User: What is the target, and where is the site?

Advisor: It is the divalent-cation tolerance protein CutA from Verrucomicrobiota. The site spans helices, strands and a loop. All structures and binding effects here are computed, not measured.

User: The target sequence is MIQLVLTTFPSSVQARQTARQLVQARLAACGTVLPGAISIYTWNGNLEENRECLLLLKTTTDCVERLQVEIQRMHPYNVPEILSFKADSCFAAYAVWIRQSCTQSEGG
The starting nanobody is EVQLVESGGGLVQAGGSLGLSCSASGLTFSKYAMGWYRQAPGKQREFVARINSYGLIYYADTVKGRFTISRDNAKNTVYLQMNSLKPEDTAVYYCSSILFRPKQYWGQGTLVTVSS

Here is the predicted structure of the unmutated complex.
């Protein structure tokens, strides 16, 4: 099963560094860095607008829990946005490449 | 208001050790990731170390094995023990905190000078 993991960083430098480490560790097949995001939210009663950088990681169900822990460890935020989405479908050749690029392990 | 106050900076010879601390007020300390950054003259501020509220620790490669970050939630304090100091560790060291999203709080900084 293929999963997409979304997380956000305060800068593209941090997003790129994190993606590099996660791909090198074979916890994700690919990390796509998308700069120029604007996050809008309420904090302490104030409407905030901040520039952020998105990181989209392509991984397997077997890797997703370890991937999330590693993102949390490296992440500058104490409560980072880490969202995981199961792919309903995936182009078969791309799915094969993702599985071959990720560590294969028995859960636990 | 959130205040972060660093202390412990000073002059130390290469190979020596120095301990920094940062006291925090105006926030629920136990919920924040706490970290250290540094800025050498003429250079950009760079990440040094971070410890989140779950106890997960992350170091920059340049300090791994020499520096140790820790926190004491009862005292609202984060520490940076710096061993085997090198002249290239000379910088103003800043304490930082972050809970959620990019809102990051900073201290005023403490100068560390490592002489040959």
């Amino acid at each position: 099963m293929i999963q997409l993991v979304l997380t956000t960083f305060p800068s593209s430098v941090q997003a790129r560094q994190t993606a590099r480490q996660l791909v090198q560790a074979r916890l994700a097949a690919c990390g796509t860095v998308l700069p120029g995001a604007i996050s809008i939210y309420t904090w302490n009663g104030n409407l905030e607008e901040n520039r952020e950088c998105l990181l989209l990681l392509k991984t397997t169900t077997d890797c997703v829990e370890r991937l999330q822990v590693e993102i949390q460890r490296m992440h500058p935020y104490n409560v980072p946005e880490i969202l995981s989405f199961k792919a309903d479908s995936c182009f078969a050749a791309y799915a094969v490449w993702i599985r071959q690029s990720c560590t294969q392990s028995e859960g636990g | 208001e959130v205040q972060l106050v660093e202390s412990g900076g000073g002059l130390v010879q290469a190979g020596g050790s120095l301990g920094l601390s940062c006291s925090a007020s105006g926030l629920t300390f136990s919920k924040y990731a706490m970290g250290w950054y540094r800025q050498a003259p003429g250079k950009q501020r760079e990440f040094v170390a971070r410890i989140n509220s779950y106890g997960l620790i992350y170091y920059a490669d340049t300090v791994k094995g020499r520096f140790t970050i820790s926190r004491d939630n009862a005292k609202n304090t984060v520490y940076l023990q710096m061993n085997s100091l090198k002249p290239e560790d000379t910088a103003v060291y800043y304490c930082s905190s972050i809970l959620f999203r990019p809102k990051q709080y900073w201290g005023q900084g403490t100068l560390v000078t490592v002489s040959s």
Numbering each chain sequentially, how do they meet?

Advisor: The nanobody's CDR2 lies against the target's Q72–P76, CDR1 meets target loop residue N78, and CDR3 reaches from that loop to the strands bearing Y41, W43 and E52. Each candidate mutates the template, the best design so far. Mutated residues are always the binder's, and their partners the target's.

User: CDR3's L99 touches W43 and forms backbone hydrogen bonds with N78 and V79. Is L99P worth synthesizing for tighter binding?

Advisor: No, it is predicted to bind worse, with no reliable placement. Proline lacks an amide hydrogen and probably disrupts that backbone pairing.

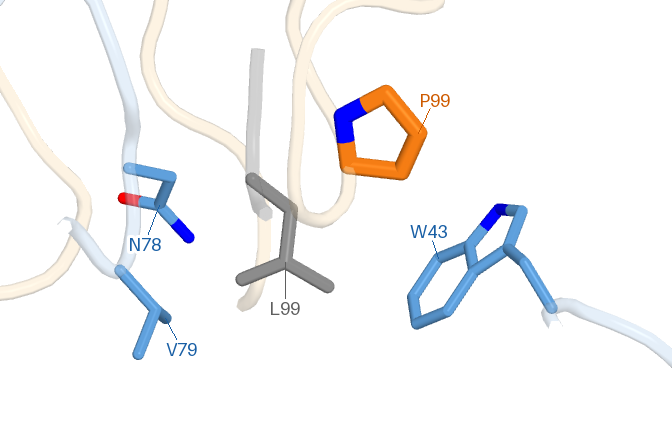
L99P beside target W43, N78 and V79, with old side chains gray, new ones orange and target residues blue. Throughout, dashed lines are the polar contacts of just the one model drawn; some don't hold up in repeat predictions, and the text doesn't count them.

User: CDR1's Y32 grazes N78, and CDR2's Y54 rests against Q72. Does Y32L with Y54T improve affinity?

Advisor: No, predicted affinity is poorer and the pose uncertain. Losing either aromatic ring could be responsible.

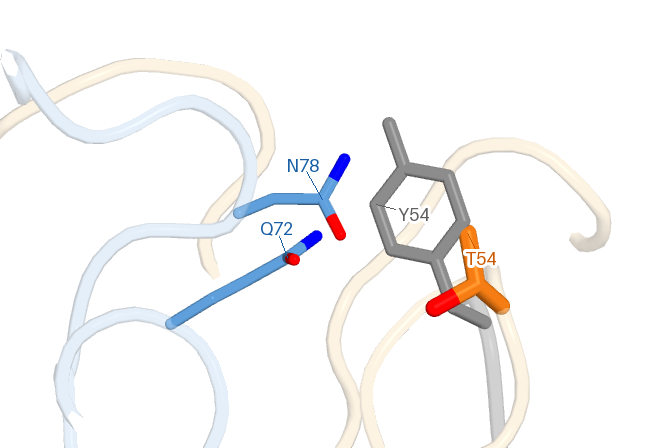
Y54T near target Q72 and N78.

User: CDR3's P102 contacts N50 and Y77, while L99 pairs with the target loop. True or false: L99P with P102T changes binding very little.

Advisor: False; predicted binding deteriorates, with no dependable pose. L99P does this alone, so threonine's effect is unknown.

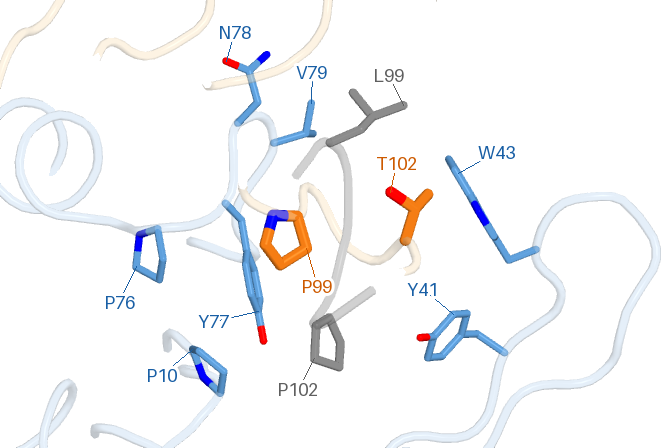
P102T and L99P overlaid on the earlier pose, near target Y41, W43 and Y77–V79.

User: CDR2's Y58 hydrogen-bonds to Q21 and lies against R73 and M74. Predict the consequence of Y58I.

Advisor: Weaker engagement is expected, and the placement is unclear. Isoleucine cannot make that hydrogen bond and probably covers the helix less well.

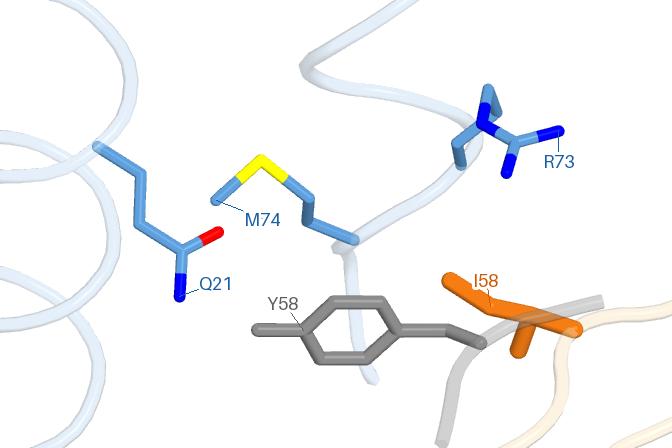
Y58I beside target Q21, R73 and M74.

User: In CDR3, P102 touches N50 and Y77, while Q104 has no lasting partner. Is P102G with Q104E worth making?

Advisor: Yes, predicted binding improves, and this becomes the template. G102 only brushes Y41 and N50, and E104 has no stable contact. Binder R101 gains a backbone hydrogen bond to Y41, while binder R50 loses one to H75. Glycine may let CDR3 settle better, but neither mutation is isolated.

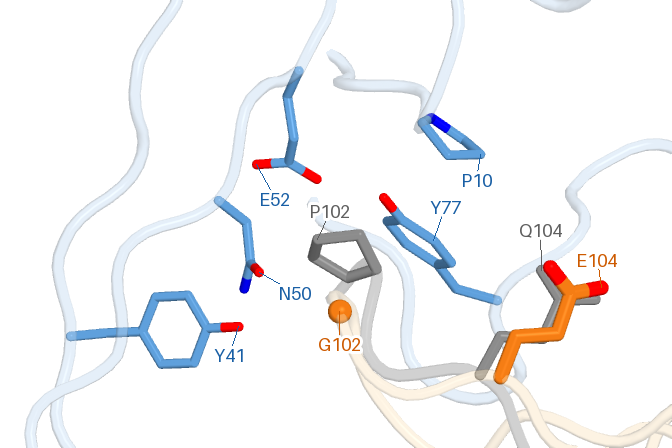
P102G and Q104E near target Y41, N50, E52 and Y77.

User: CDR3's I98 sits against P76 and Y77. Does I98V give better affinity?

Advisor: Yes, predicted affinity is better, so the template takes it. Valine keeps only the Y77 contact. A smaller side chain may fit more comfortably, though the contacts don't explain the gain.

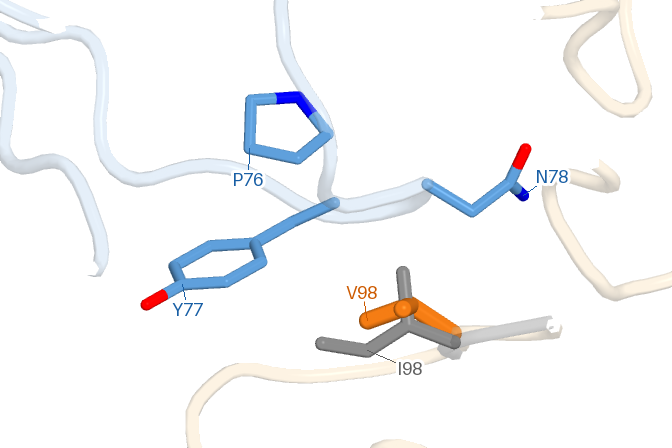
I98V beside target P76, Y77 and N78.

User: In CDR2, S53 hydrogen-bonds to N78 through backbone and side chain, and I57's backbone bonds to R73. True or false: S53K with I57V changes little.

Advisor: False; predicted binding deteriorates sharply, without a credible pose. Long lysine may not fit where serine meets N78, though valine could contribute.

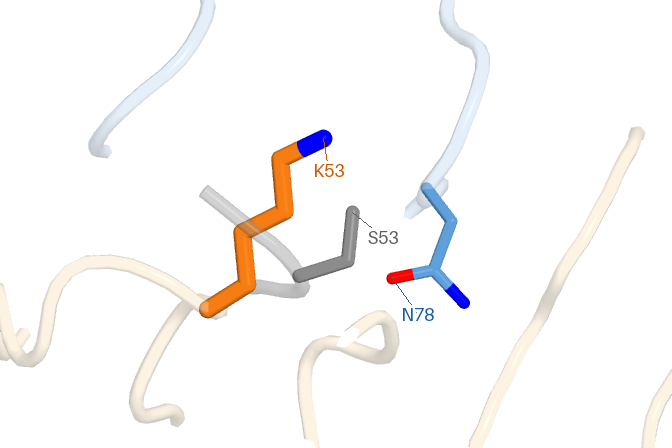
S53K beside target N78.

User: In CDR3, G102 skims Y41, N50 and Y77, and K103 has no regular partner. Predict the consequence of G102D with K103R.

Advisor: Much weaker engagement is expected, with the pose unresolved. Aspartate might restrict the turn or be repelled by the target's nearby glutamates, but the mutations aren't separated.

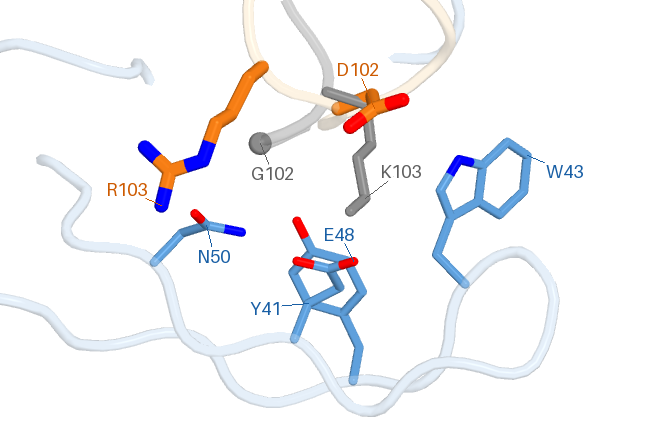
G102D and K103R near target Y41, W43, E48 and N50.

User: Y54 now grazes Q72 and N78, while Y58 bonds to Q21 and touches R73 and M74. Is Y54F with Y58D worth synthesizing?

Advisor: No, it is predicted to bind far worse, with no trustworthy placement. As with Y58I, losing the ring at 58 may hurt, though Y54F may share the blame.

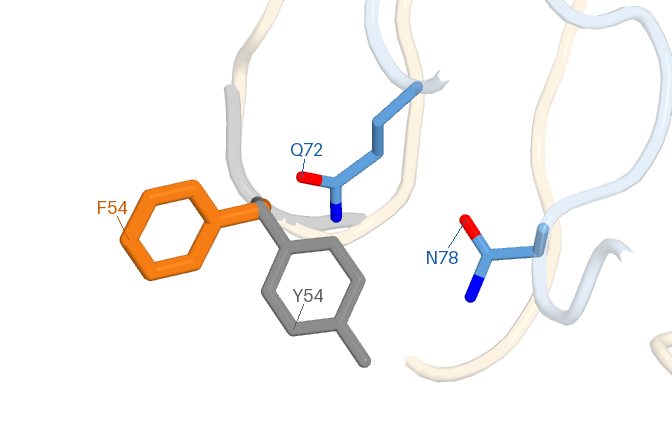
Y54F overlaid on the earlier pose, near target Q72 and N78.

User: L99 touches W43 and pairs with N78 and V79; K103 has no consistent contact. Does L99Y with K103H improve affinity?

Advisor: Yes, predicted affinity improves, making this the template. Y99 keeps leucine's contacts and adds packing against V79. H103 lies against W43 and hydrogen-bonds to it and E48. Both rings plausibly suit this aromatic patch.

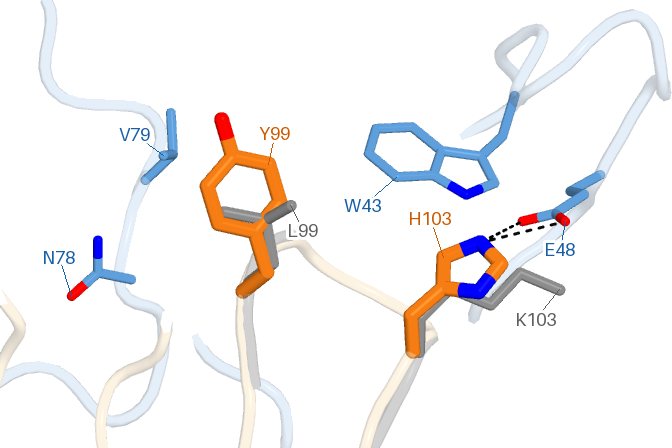
L99Y and K103H beside target W43, E48, N78 and V79.

User: Y54 rests against Q72, and H103 engages W43 and E48. True or false: Y54F with H103K changes little.

Advisor: False; predicted binding deteriorates greatly. F54 only brushes Q72 and N78, and K103 holds no partner. Both losses may count.

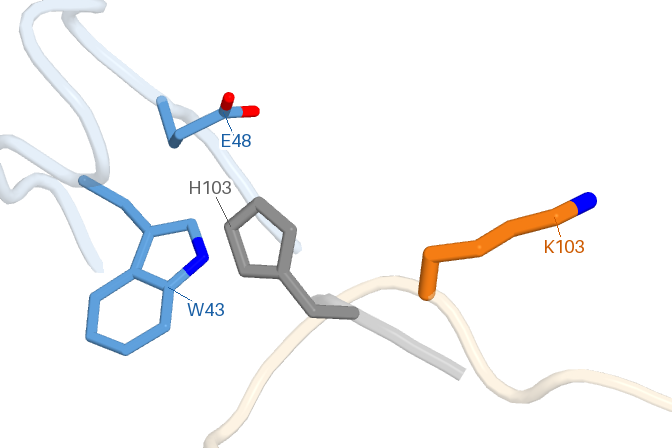
H103K near target W43 and E48.

User: I57's backbone hydrogen-bonds to R73. Predict the consequence of I57W.

Advisor: Engagement is predicted to stay about the same, so the template stands. Tryptophan loses the bond and scarcely meets R73, suggesting this side chain points away and the bond matters little.

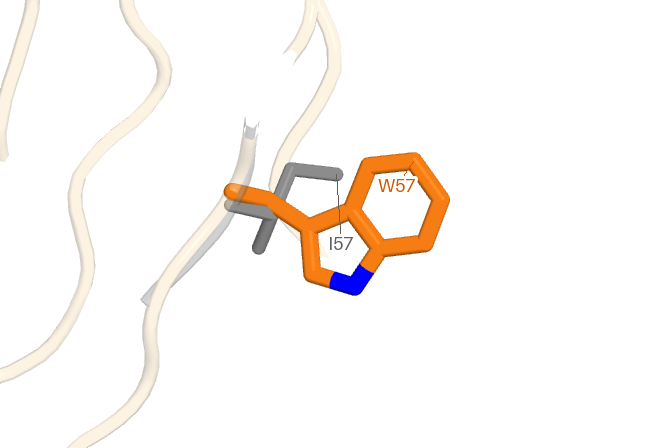
I57W, with no target residue close enough to draw.

User: H103 bonds to W43 and E48. Is H103K alone worth making?

Advisor: No, it is predicted to bind worse. Despite its positive charge, lysine forms no lasting contact with E48 or W43, so histidine's shape seems important. The larger drop alongside Y54F suggests that Y54's hydroxyl also helps.

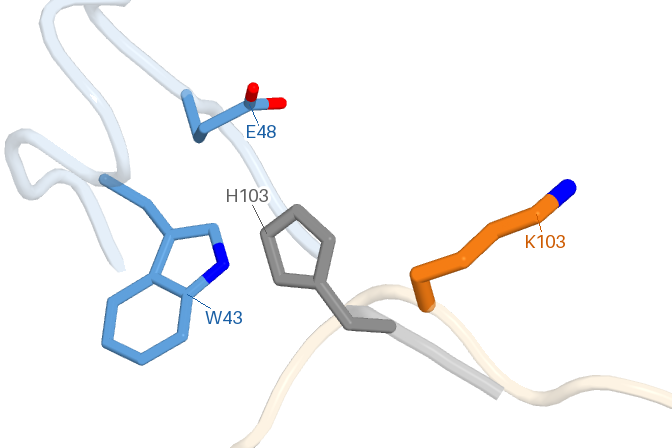
H103K near target W43 and E48.

User: CDR2's L56 contacts Q72 and R73, and H103 holds W43 and E48. Does L56G with H103P improve affinity?

Advisor: No, predicted affinity is far poorer and the pose doubtful. Stripping contacts from both ends of the site probably costs too much.

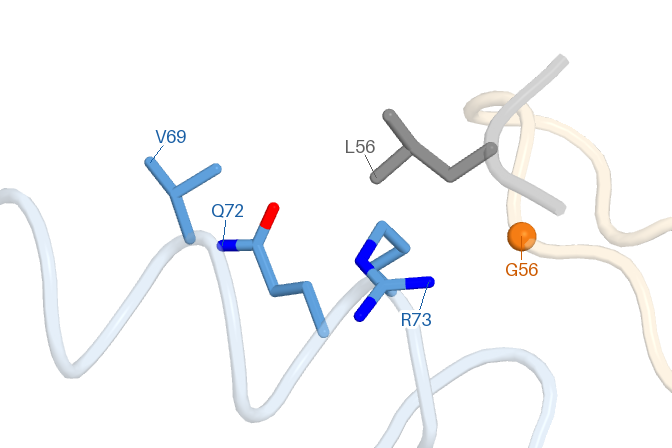
L56G beside target V69, Q72 and R73.

User: CDR1's A33 touches N78 and bonds to it through the backbone. CDR3's R101 forms salt bridges with E52 and E81, hydrogen-bonds to T8 and Y41, and contacts S39 and Y77. True or false: A33Q with R101V changes little.

Advisor: False; predicted binding falls steeply. Q33 adds hydrogen bonds to the H75 and P76 backbone. V101 keeps the Y41 backbone bond and some packing but loses the T8 bond and both salt bridges, the likelier cause.

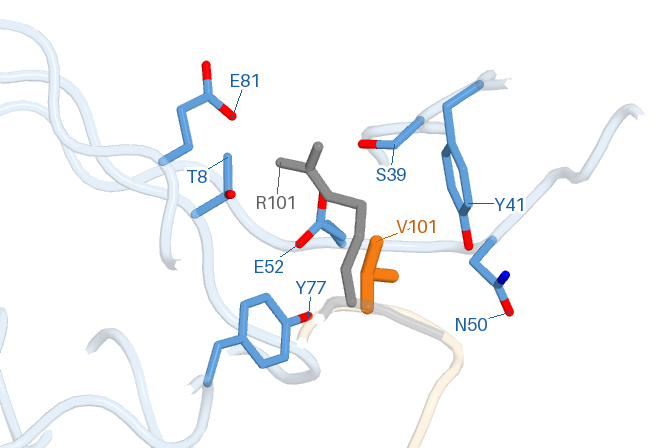
R101V among target T8, Y41, E52, Y77 and E81.

User: Y99 touches W43 and V79 and pairs with the loop backbone. Predict the consequence of Y99L.

Advisor: No real change in engagement is expected, and the template keeps tyrosine. Leucine retains the W43 contact and backbone pairing, so the earlier joint gain probably came mainly from K103H.

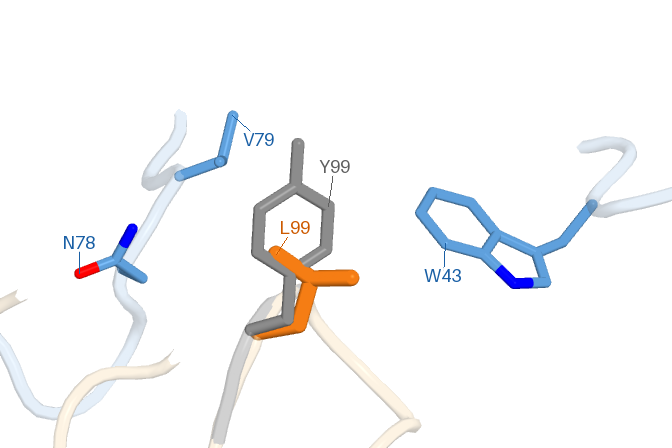
Y99L beside target W43, N78 and V79.

User: Y54 meets Q72, and H103 meets W43 and E48. Is Y54H with H103I worth synthesizing?

Advisor: No, it is predicted to bind far worse. Neither new residue keeps a partner. Binder V98, Y99 and F100 gain contacts with N78, while binder A33 loses its bond there and V98 leaves Y77. The nanobody seems to shift without those two supports.

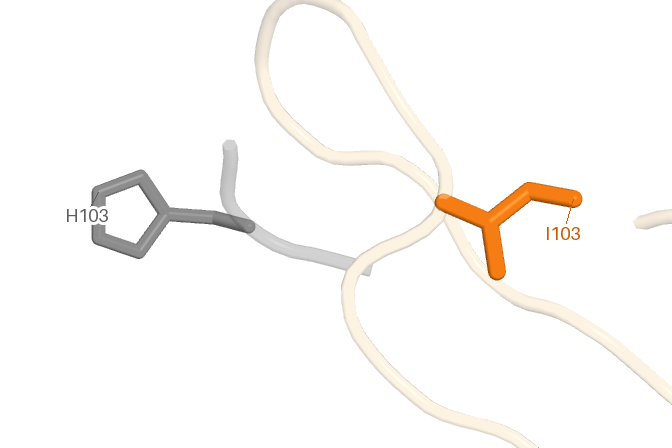
H103I with the old binder overlaid on the new pose and no target residue close enough to draw.

User: S53 bonds to N78, and R101 bridges E52 and E81. Does S53H with R101Y improve affinity?

Advisor: No, predicted affinity is far poorer, with no convincing placement. Tyrosine cannot form those salt bridges, and histidine may crowd N78; either could be responsible.

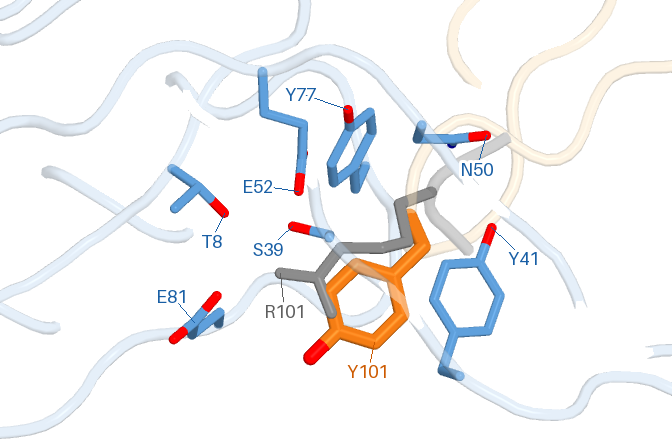
R101Y among target T8, Y41, E52, Y77 and E81.

User: Which design is best overall?

Advisor: The template carrying I98V, L99Y, P102G, K103H and Q104E, all in CDR3. It has a confidently modelled interface and is predicted to bind far better than the start.
Its sequence is EVQLVESGGGLVQAGGSLGLSCSASGLTFSKYAMGWYRQAPGKQREFVARINSYGLIYYADTVKGRFTISRDNAKNTVYLQMNSLKPEDTAVYYCSSVYFRGHEYWGQGTLVTVSS

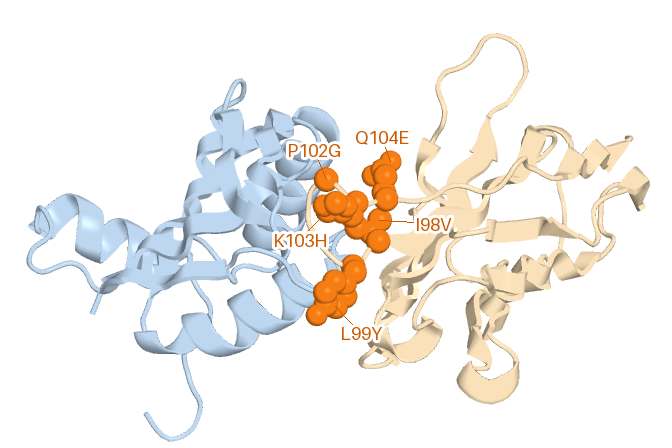
The final complex, with target pale blue, binder pale orange and changed side chains as orange spheres.

User: What does this target want from a binder?

Advisor: The predictions favor backbone pairing with the target's N78–V79 loop through binder position 99, where leucine or tyrosine serves and proline should be avoided. Binder K31, A33 and a small, polar S53 also hold N78.

On the target's strands, they favor histidine at binder 103 for W43 and E48, and arginine at 101 for E52 and E81. Binder F100, never varied, covers Y41 and W43. Valine is preferred to isoleucine at 98, and glycine at 102 helps in combination with E104.

Along the target's helices, they favor tyrosine at binder 58 for Q21, R73 and M74, tyrosine at 54 for Q72, and leucine at 56, while 57 tolerates bulk. Avoid replacing H103 or Y58. Bulk at 53, losing R101's charge and shrinking L56 also look risky, though each appears only alongside another mutation.